The target was a lysozyme inhibitor LprI-like N-terminal domain-containing protein from Psychrobacter.

Target sequence: MVFQTLFNRAFSAHSALAATPLMLVTLLASTHAMASEEYCNGKYDQASMNQCAQADYKDEDAKLNSAYKTLRSLLNTEEKDQLKQVQLAWISYRDKVCDFENRNEKGGSIYPLLTSSCLKKHTEVRRKQIEGEINWIQETQH

Starting minibinder sequence: GNFIDPDVLKDFMAKRISKELPKDSSDEEIRKKVREAYKVQFDEYVKENGVDPNDPELLRSSKENIDKLFERVKKLL

Structure prediction before any mutation:
């Protein structure tokens, strides 16, 4: 679902201003066009900033997922299940807290930026926690 | 982490602006860029809310917001 949405945005009407000949080539070469510094530079209208905040979150989410997979690879079967249960609970917490904290801005034009920024902040903190566990295991392995 | 920063927009804008400026930018260069970015937001606000762009209170609050955004950008450089 998220992957399909990102792909559709690359060809949407909002990409029309960025659809110069060079931008078409850049979009094909970049699987994360919304995270591109070139795409986001100099754009301070709310719609563009919302898209760039979402791209920032998706980049952080990808980093978390990579760290999570690495940590799983260091664990036995029972520990993998325990970690999965922790991660599912954390995802639920992150989503609920960001919904609650931004509830007063729901329906407003800034809401996607606020929500994406909240999700990114929590996801970055979680990624660092997982990276810390990886480092501890690696420093204490035989 | 669980607290919504009431300045989330300013923080996001400051991070973006700081990436578009050299690390050794002068205060004048920083303030110019800040005003340019803020102007885009100001114009959208005026249009969306149908307010007078010359309203003295709106201009006063805008000056405060520009100063705060400037300080955030300067700290990131």

All structures and effects on binding described here were predicted by computer, not measured.

## Variant 1

Arg16Ala + Val40Lys was predicted to bind far more weakly than the starting design, which remained the template. Binder residues Arg16 (helix 1) and Val40 (helix 2) had both rested against Tyr44 in a target loop, with Val40 also touching the neighboring Asp45. The variant could not be placed reliably on the target. Shortening one side chain and making the other long and charged may have spoiled the fit around Tyr44.

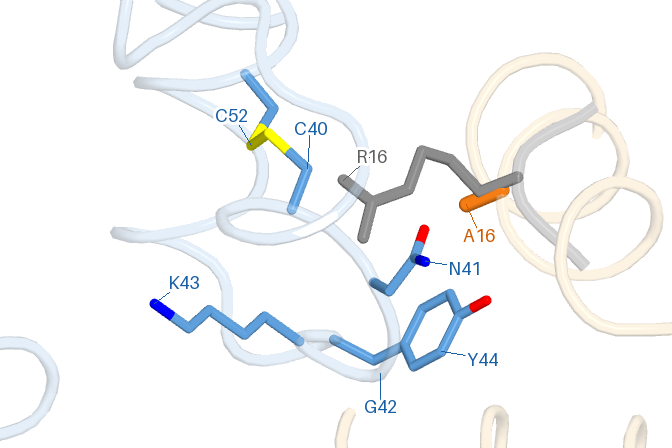
Arg16Ala, laid onto the template's pose near target Cys40, Asn41 and Tyr44, with the old side chain gray, the new one orange and target residues blue. Dashes in these pictures mark polar contacts in a single prediction; some don't hold up in repeat predictions, and the text doesn't count them.

## Variant 2

Val8Pro + Ile17Ala + Leu58Ala scored above the starting design and became the template. Early in helix 1, Pro8 lay against target Leu114, as valine had. Ala17 gave up isoleucine's packing on target Tyr44 but kept the backbone hydrogen bond to it, while position 58 in helix 3 had no lasting contact either way. Proline can suit the first turn of a helix and might have steadied this segment, although the gain could not be assigned to one mutation.

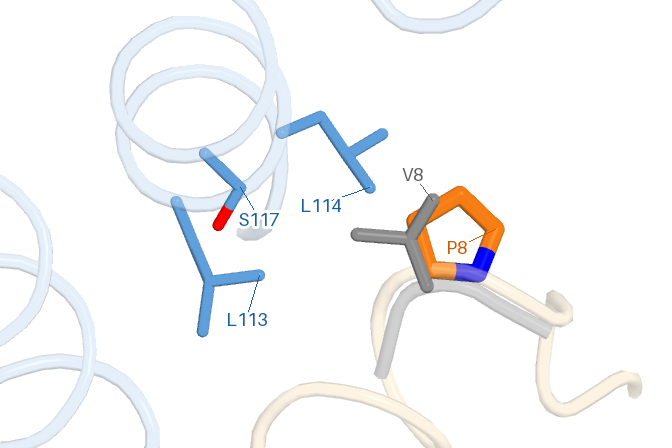
Val8Pro beside target Leu113, Leu114 and Ser117.

## Variant 3

Phe12Val + Arg16Tyr was predicted to strengthen binding, and both helix 1 mutations were carried forward. Phe12 had covered target Met49, Cys52, Ala53 and Leu113, whereas the smaller valine reached only Leu113. In the template, Arg16 had touched target Tyr44 and formed hydrogen bonds with Asn41 and the Glu37 backbone. Tyr16 instead lay against target Cys40, Cys52 and Asp56 and formed a hydrogen bond with Asp56.

Binder Lys15 also gained a salt bridge to that aspartate, and binder Leu9 reached target Met49 as binder Gln41 lost touch with it. The mutations may have been complementary, with valine freeing room near the cysteine for a ring that offers both a nonpolar face and a polar tip.

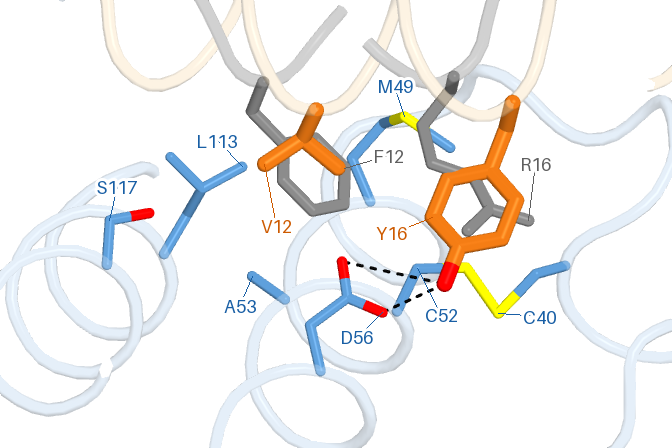
Arg16Tyr and Phe12Val among target Cys40, Met49, Cys52, Asp56 and Leu113.

## Variant 4

Glu20His + Glu57His was predicted to be deleterious, so the template was kept. In helix 1, Glu20 had touched target Asn41 and accepted a hydrogen bond from target Tyr44. Histidine bonded to Asn41 instead, the binder shifted, and its Ala17 lost both packing and hydrogen bonding with Tyr44. Position 57 in helix 3 stayed off the interface. The new bond apparently did not make up for the looser hold on the tyrosine.

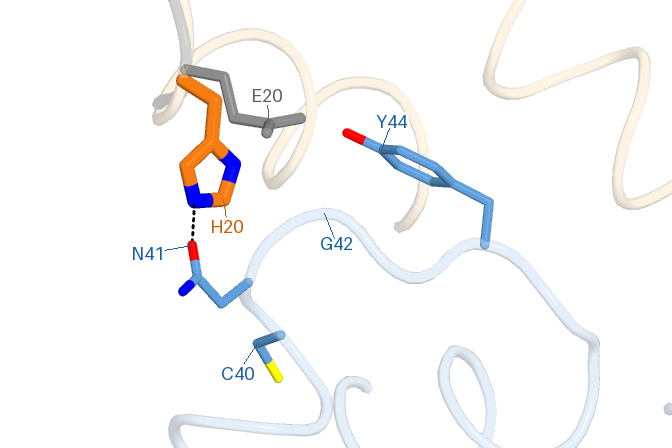
Glu20His beside target Asn41, Gly42 and Tyr44.

## Variant 5

The combination Glu20Arg + Ser61Val + Ser62Gly scored below the template. Arg20 lay along target Asn41 and Gly42 without bonding to Tyr44. The binder again moved, and its Ala17 again lost the backbone hydrogen bond. In helix 3, Ser61 had only grazed target Phe3, and neither new residue made lasting contact. Both replacements of Glu20 thus cost the same two bonds, suggesting that its carboxylate helped position the binder, though the helix-destabilizing glycine could also have contributed here.

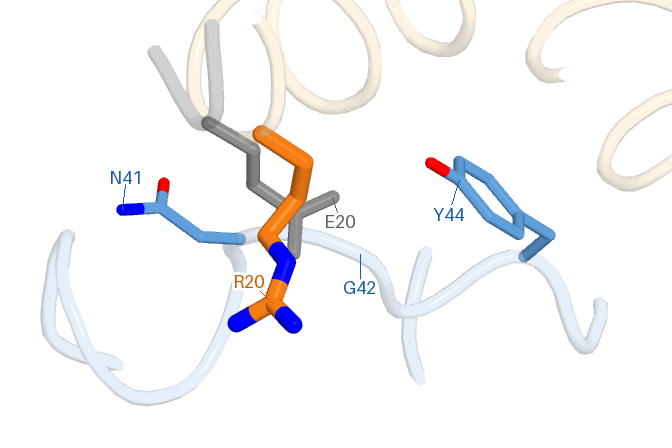
Glu20Arg beside target Asn41, Gly42 and Tyr44.

## Variant 6

Asn2Gln + Tyr16Phe + Ala17Tyr was predicted to be severely damaging. No dependable complex emerged, so any explanation rested on the template's contacts. Phenylalanine lacks the hydroxyl through which Tyr16 had bonded to target Asp56, and a bulky ring at position 17 could have crowded target Tyr44. Asn2, in the binder's N-terminal loop, had no regular partner and seemed the least likely cause.

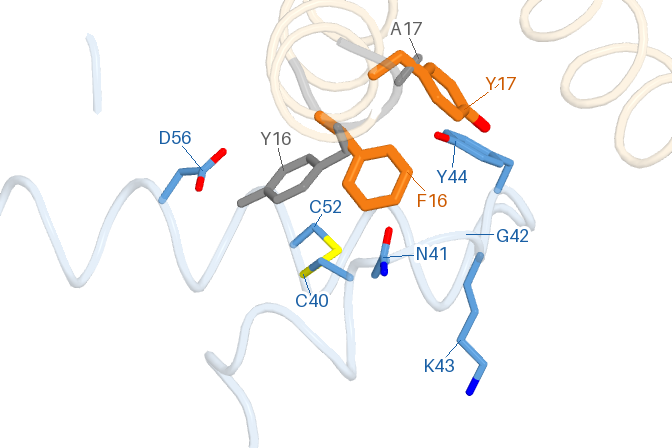
Tyr16Phe and Ala17Tyr, laid onto the template's pose near target Cys40, Tyr44, Cys52 and Asp56.

## Variant 7

With Ser25Ala + Arg35Glu + Tyr38Asn, the binder was predicted to bind more tightly, and this variant became the template. Neither position 25, in a loop, nor position 35, in helix 2, held a contact before or after. Tyr38, also in helix 2, had packed against target Phe7, which asparagine did not. The binder shifted, and its Ala17 stopped packing on target Tyr44 while keeping the backbone hydrogen bond. These lost contacts did not explain the improvement, but they suggested that the Phe7 contact was dispensable.

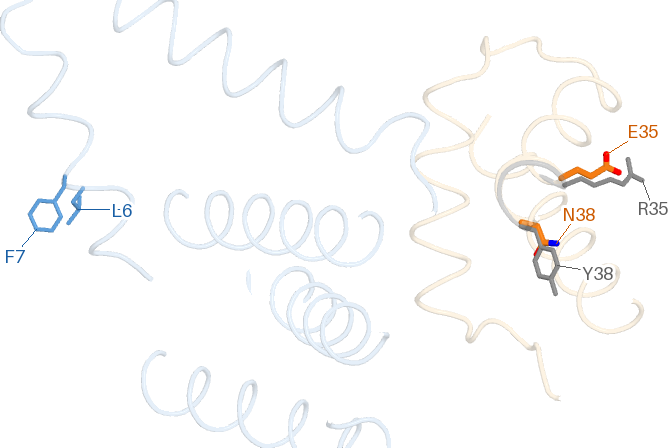
Tyr38Asn and Arg35Glu, shown with target Leu6 and Phe7.

## Variant 8

Lys15Asn + Tyr16Trp + Gln41Ser was predicted to weaken binding and was not kept. Trp16 reproduced tyrosine's contacts, including the hydrogen bond to target Asp56, but Asn15 replaced the salt bridge to that residue with a hydrogen bond alone. In helix 2, the short Ser41 lost glutamine's bond to the backbone of target Tyr44.

Binder Met13 and Ala17 also lost their contacts with that tyrosine, while binder Val12 gained target Cys52 and Ala53. The lost polar interactions probably outweighed the added packing, and tryptophan itself could not be judged separately.

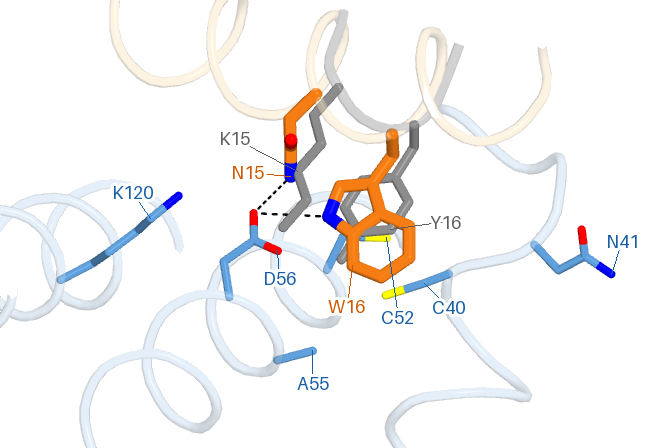
Tyr16Trp and Lys15Asn near target Cys40, Cys52, Asp56 and Lys120.

## Variant 9

Glu64Lys + Lys68Ala was predicted to be neutral, leaving the template unchanged. Both positions lay in helix 3 and had no persistent contact with the target before or after. That distance from the interface probably explained why reversing one charge and removing another mattered so little.

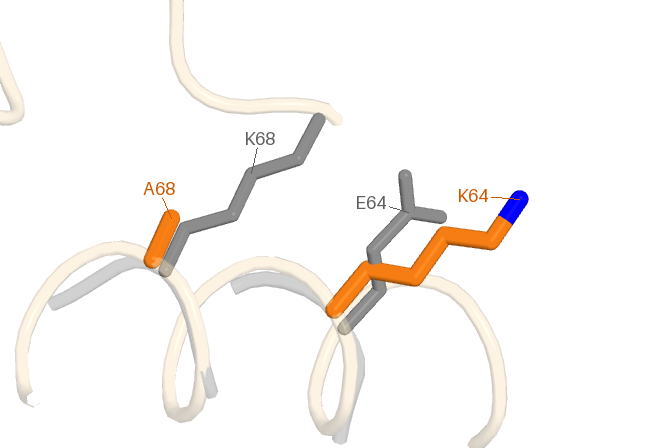
Glu64Lys and Lys68Ala, with no target residue close enough to be drawn.

## Variant 10

Glu64Lys + Ile66Val scored about level with the template and was not adopted. Neither helix 3 residue engaged the target, and valine kept the branched, nonpolar character of isoleucine. Elsewhere, binder Val12 picked up target Ala53 and binder Ala17 regained packing on target Tyr44, showing that extra contacts need not improve a prediction.

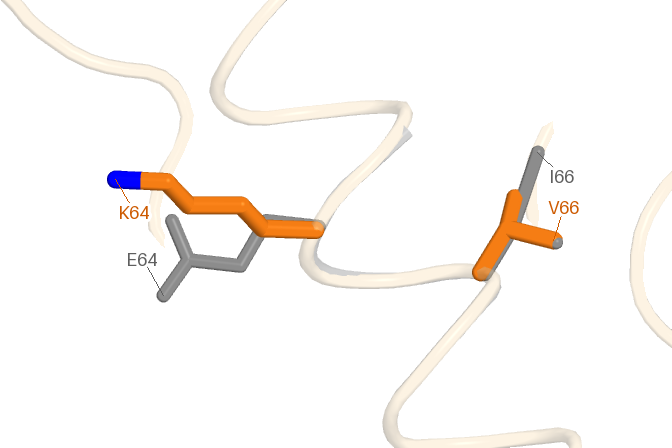
Glu64Lys and Ile66Val, with no target residue near enough to appear.

## Variant 11

Ser26Thr + Glu48Ala + Glu64Lys was predicted to be tolerated but brought no gain, so the template stood. Glu48 in helix 2 had only brushed target Ser109, and alanine lost that marginal contact. Loop position 26 and helix 3 position 64 stayed clear of the target, while binder Val12 again reached target Ala53. None of the three original side chains appeared important for recognition.

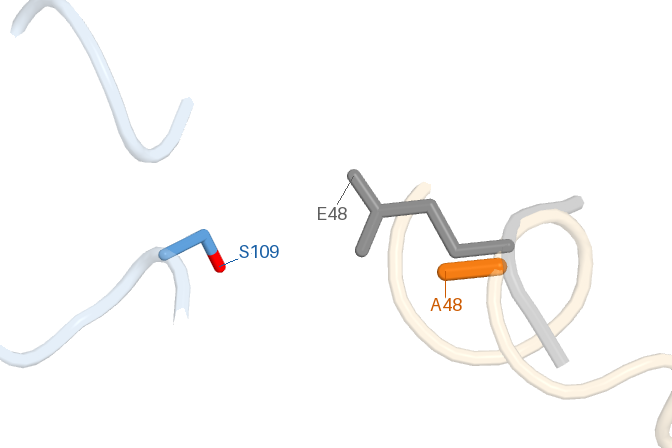
Glu48Ala near target Ser109.

## Variant 12

Gly1Met + Val12Phe + Lys33Ile scored far below the template, and its position on the target was uncertain. The binder's terminal Gly1 had made no lasting contact, Lys33 in helix 2 had just grazed target Tyr44, and Val12 had rested on target Leu113. Phenylalanine had fitted at position 12 earlier, when position 16 was arginine. With Tyr16 now against target Cys52, the two rings may have competed for space, although the other mutations could not be excluded.

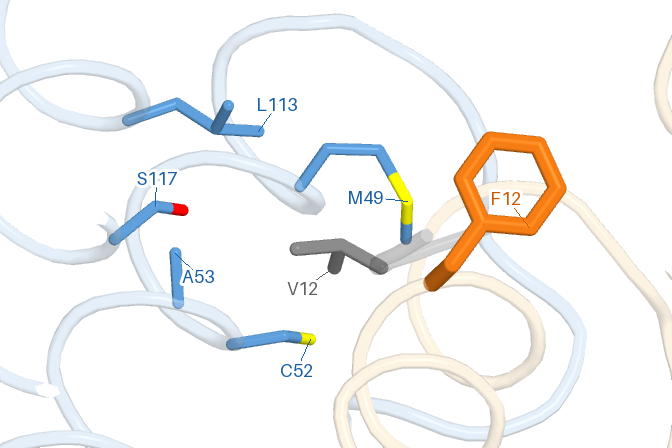
Val12Phe, laid onto the template's pose near target Met49, Cys52, Ala53 and Leu113.

## Variant 13

Lys15His + Lys33Arg + Glu44Met was predicted to weaken binding greatly. The shorter, mostly uncharged His15 lost the salt bridge and scarcely reached target Asp56. Binder Glu44 in helix 2 had sat close to the like-charged target Asp45, but had also formed a hydrogen bond with the backbone of target Gln46. Methionine removed the like charge and kept the packing on Asp45, yet could not make that bond.

Arg33 gained packing on target Tyr44, as did binder Val12 on target Ala53. As in variant 8, added packing apparently failed to offset lost polar interactions.

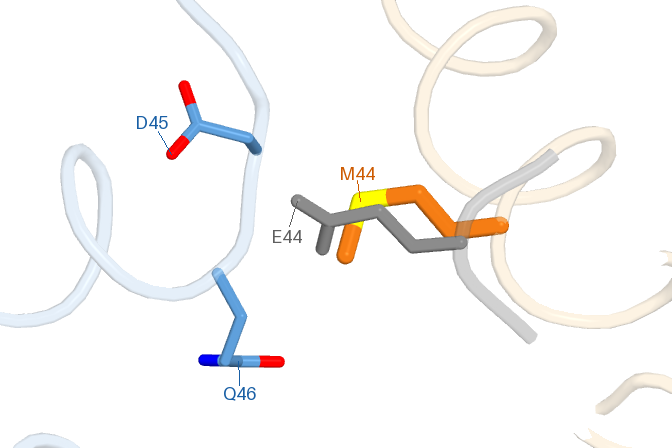
Glu44Met beside target Asp45 and Gln46.

## Variant 14

For Pro8Val + Ala37Val + Gln41Trp, the prediction was much weaker binding, with no trustworthy arrangement of the complex. In helix 2, Ala37 had lain against target Tyr44 and Gln41 had bonded to its backbone. Enlarging both may have left too little room for the target loop. The return to valine at position 8, beside target Leu114, could have added to the loss.

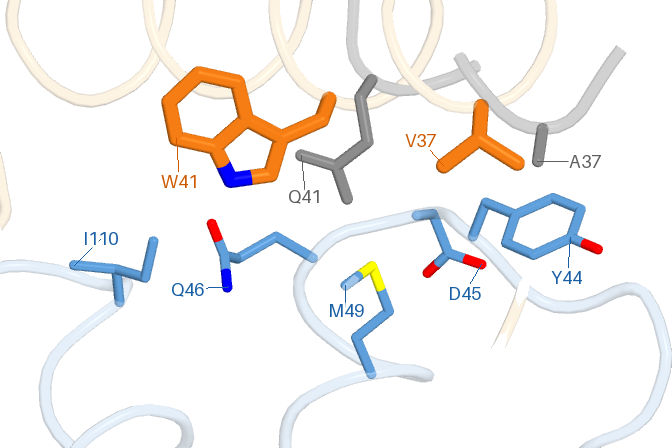
Gln41Trp and Ala37Val near target Tyr44, Asp45, Gln46 and Met49.

## Variant 15

Pro8Val + Val40Lys was predicted to be strongly deleterious. Val8 touched target Leu113 as well as Leu114, while Lys40 kept contact with target Tyr44 but lost Asp45 and formed no salt bridge with it. Val40Lys had also been part of variant 1, so a compact nonpolar side chain may suit this spot better than a long, charged one. Valine at position 8 had supported an interface in the starting design, but its share of this loss remained unknown.

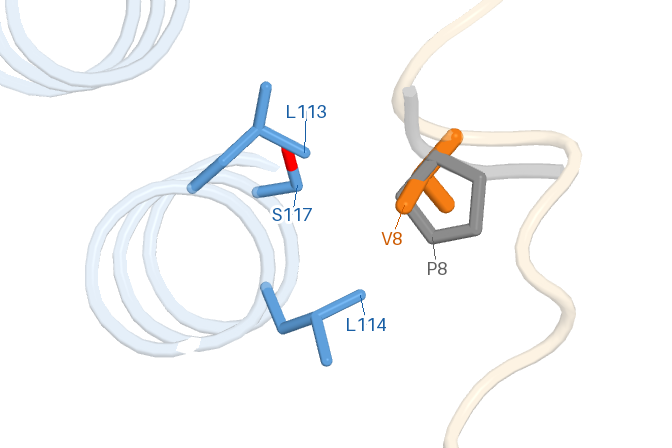
Pro8Val beside target Leu113, Leu114 and Ser117.

## Variant 16

Pro6Gln + Leu9Phe + Lys15His was predicted to bind much more weakly. Pro6, in the loop before helix 1, and Leu9, within that helix, had both packed against target Ile110. Neither replacement did, although Phe9 retained target Met49 and Leu113. His15 once more lost the salt bridge to target Asp56. The binder shifted, and its Tyr16 gained a hydrogen bond to the backbone of target Cys52, evidently too little to offset the changes.

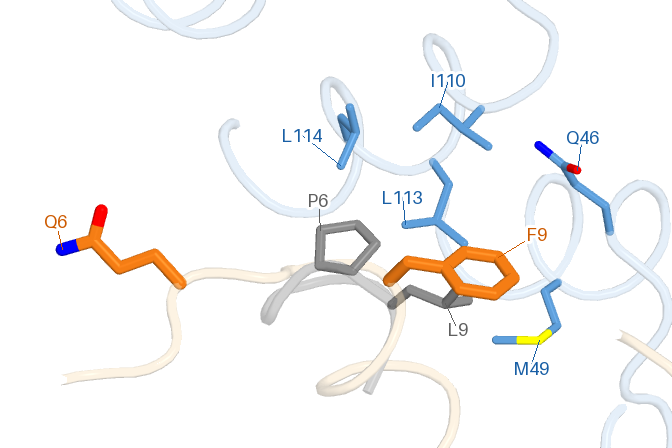
Leu9Phe and Pro6Gln near target Met49, Ile110, Leu113 and Leu114.

## Variant 17

Pro6Leu + Met13Ile + Tyr16Ile scored well below the template, by a large margin. Leu6 touched target Leu114 rather than Ile110, while Ile13 kept methionine's partners, target Tyr44 and Met49. Ile16 packed broadly against target Cys40, Gly42, Tyr44, Met49 and Cys52 but lost Asp56 altogether.

Binder Val12 gained target Met49 and Cys52, binder Glu20 gained target Gly42, and binder Leu9 lost Met49. Together with variant 6, this suggested that nonpolar packing at position 16 could not replace the hydrogen bond to the aspartate, though neither variant isolated the effect.

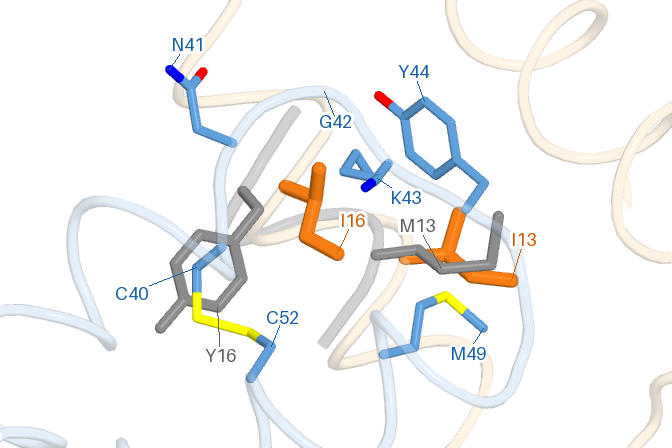
Tyr16Ile and Met13Ile among target Cys40, Gly42, Tyr44, Met49 and Cys52.

## Variant 18

Pro8Leu + Ala37Trp was predicted to be highly damaging, and no reliable binding mode was found. Pro8 had rested on target Leu114 and Ala37 on target Tyr44. Tryptophan probably overfilled a space suited to a methyl group, and leucine lacks proline's backbone constraint. As in variant 14, both positions changed together, so their effects could not be separated.

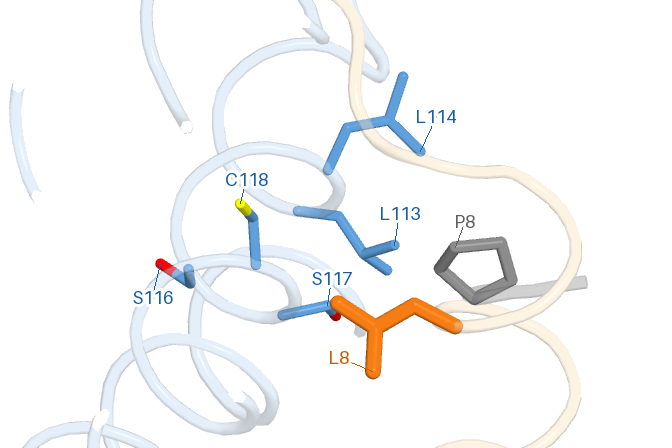
Pro8Leu, laid onto the template's pose near target Leu113, Leu114 and Ser117.

## The final design and the target's preferences

Variant 7 was the best design overall and was predicted to bind far more tightly than the starting design, through a confidently modelled interface. It carried Val8Pro + Phe12Val + Arg16Tyr + Ile17Ala + Ser25Ala + Arg35Glu + Tyr38Asn + Leu58Ala.

Final sequence: GNFIDPDPLKDVMAKYASKELPKDASDEEIRKKVEEANKVQFDEYVKENGVDPNDPEALRSSKENIDKLFERVKKLL

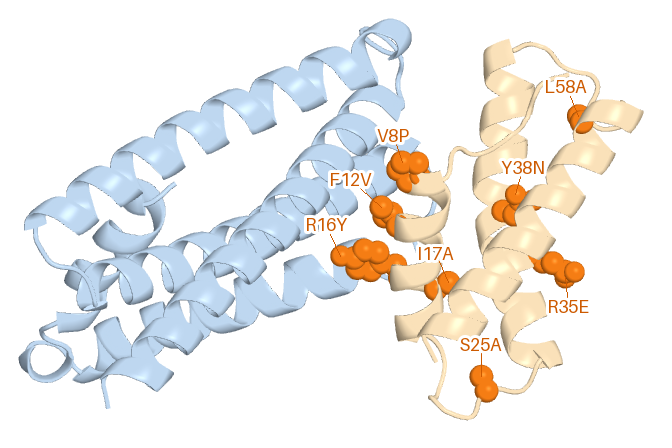
The whole final complex, with the target pale blue, the binder pale orange and side chains that differ from the start as orange spheres.

Because mutations always came in groups, the preferences at single positions were inferences. Against the target's nonpolar patch of Met49, Ile110, Leu113 and Leu114, the predictions favored modestly sized hydrophobic side chains: binder Pro6, Pro8, Leu9 and Val12. At target Asp56, they favored a positive charge from binder Lys15 and a hydrogen bond from binder Tyr16, whose ring also covered target Cys40 and Cys52.

Around target Tyr44, the favored arrangement combined packing by binder Met13 and the compact Ala37 and Val40 with hydrogen bonds from binder Glu20, Gln41 and the backbone of the small Ala17. Binder Glu44 added a bond to the backbone of target Gln46, despite the like charge nearby.

The predictions argued against aromatic bulk at binder positions 17, 37 and 41, phenylalanine at 12 alongside Tyr16, lysine at 40, and replacement of the prolines at 6 and 8. Helix 3 positions 64, 66 and 68 tolerated change without benefit. Overall, the predictions favored a snug fit that preserved the polar bonds to target Tyr44 and Asp56 over one that traded them for more packing.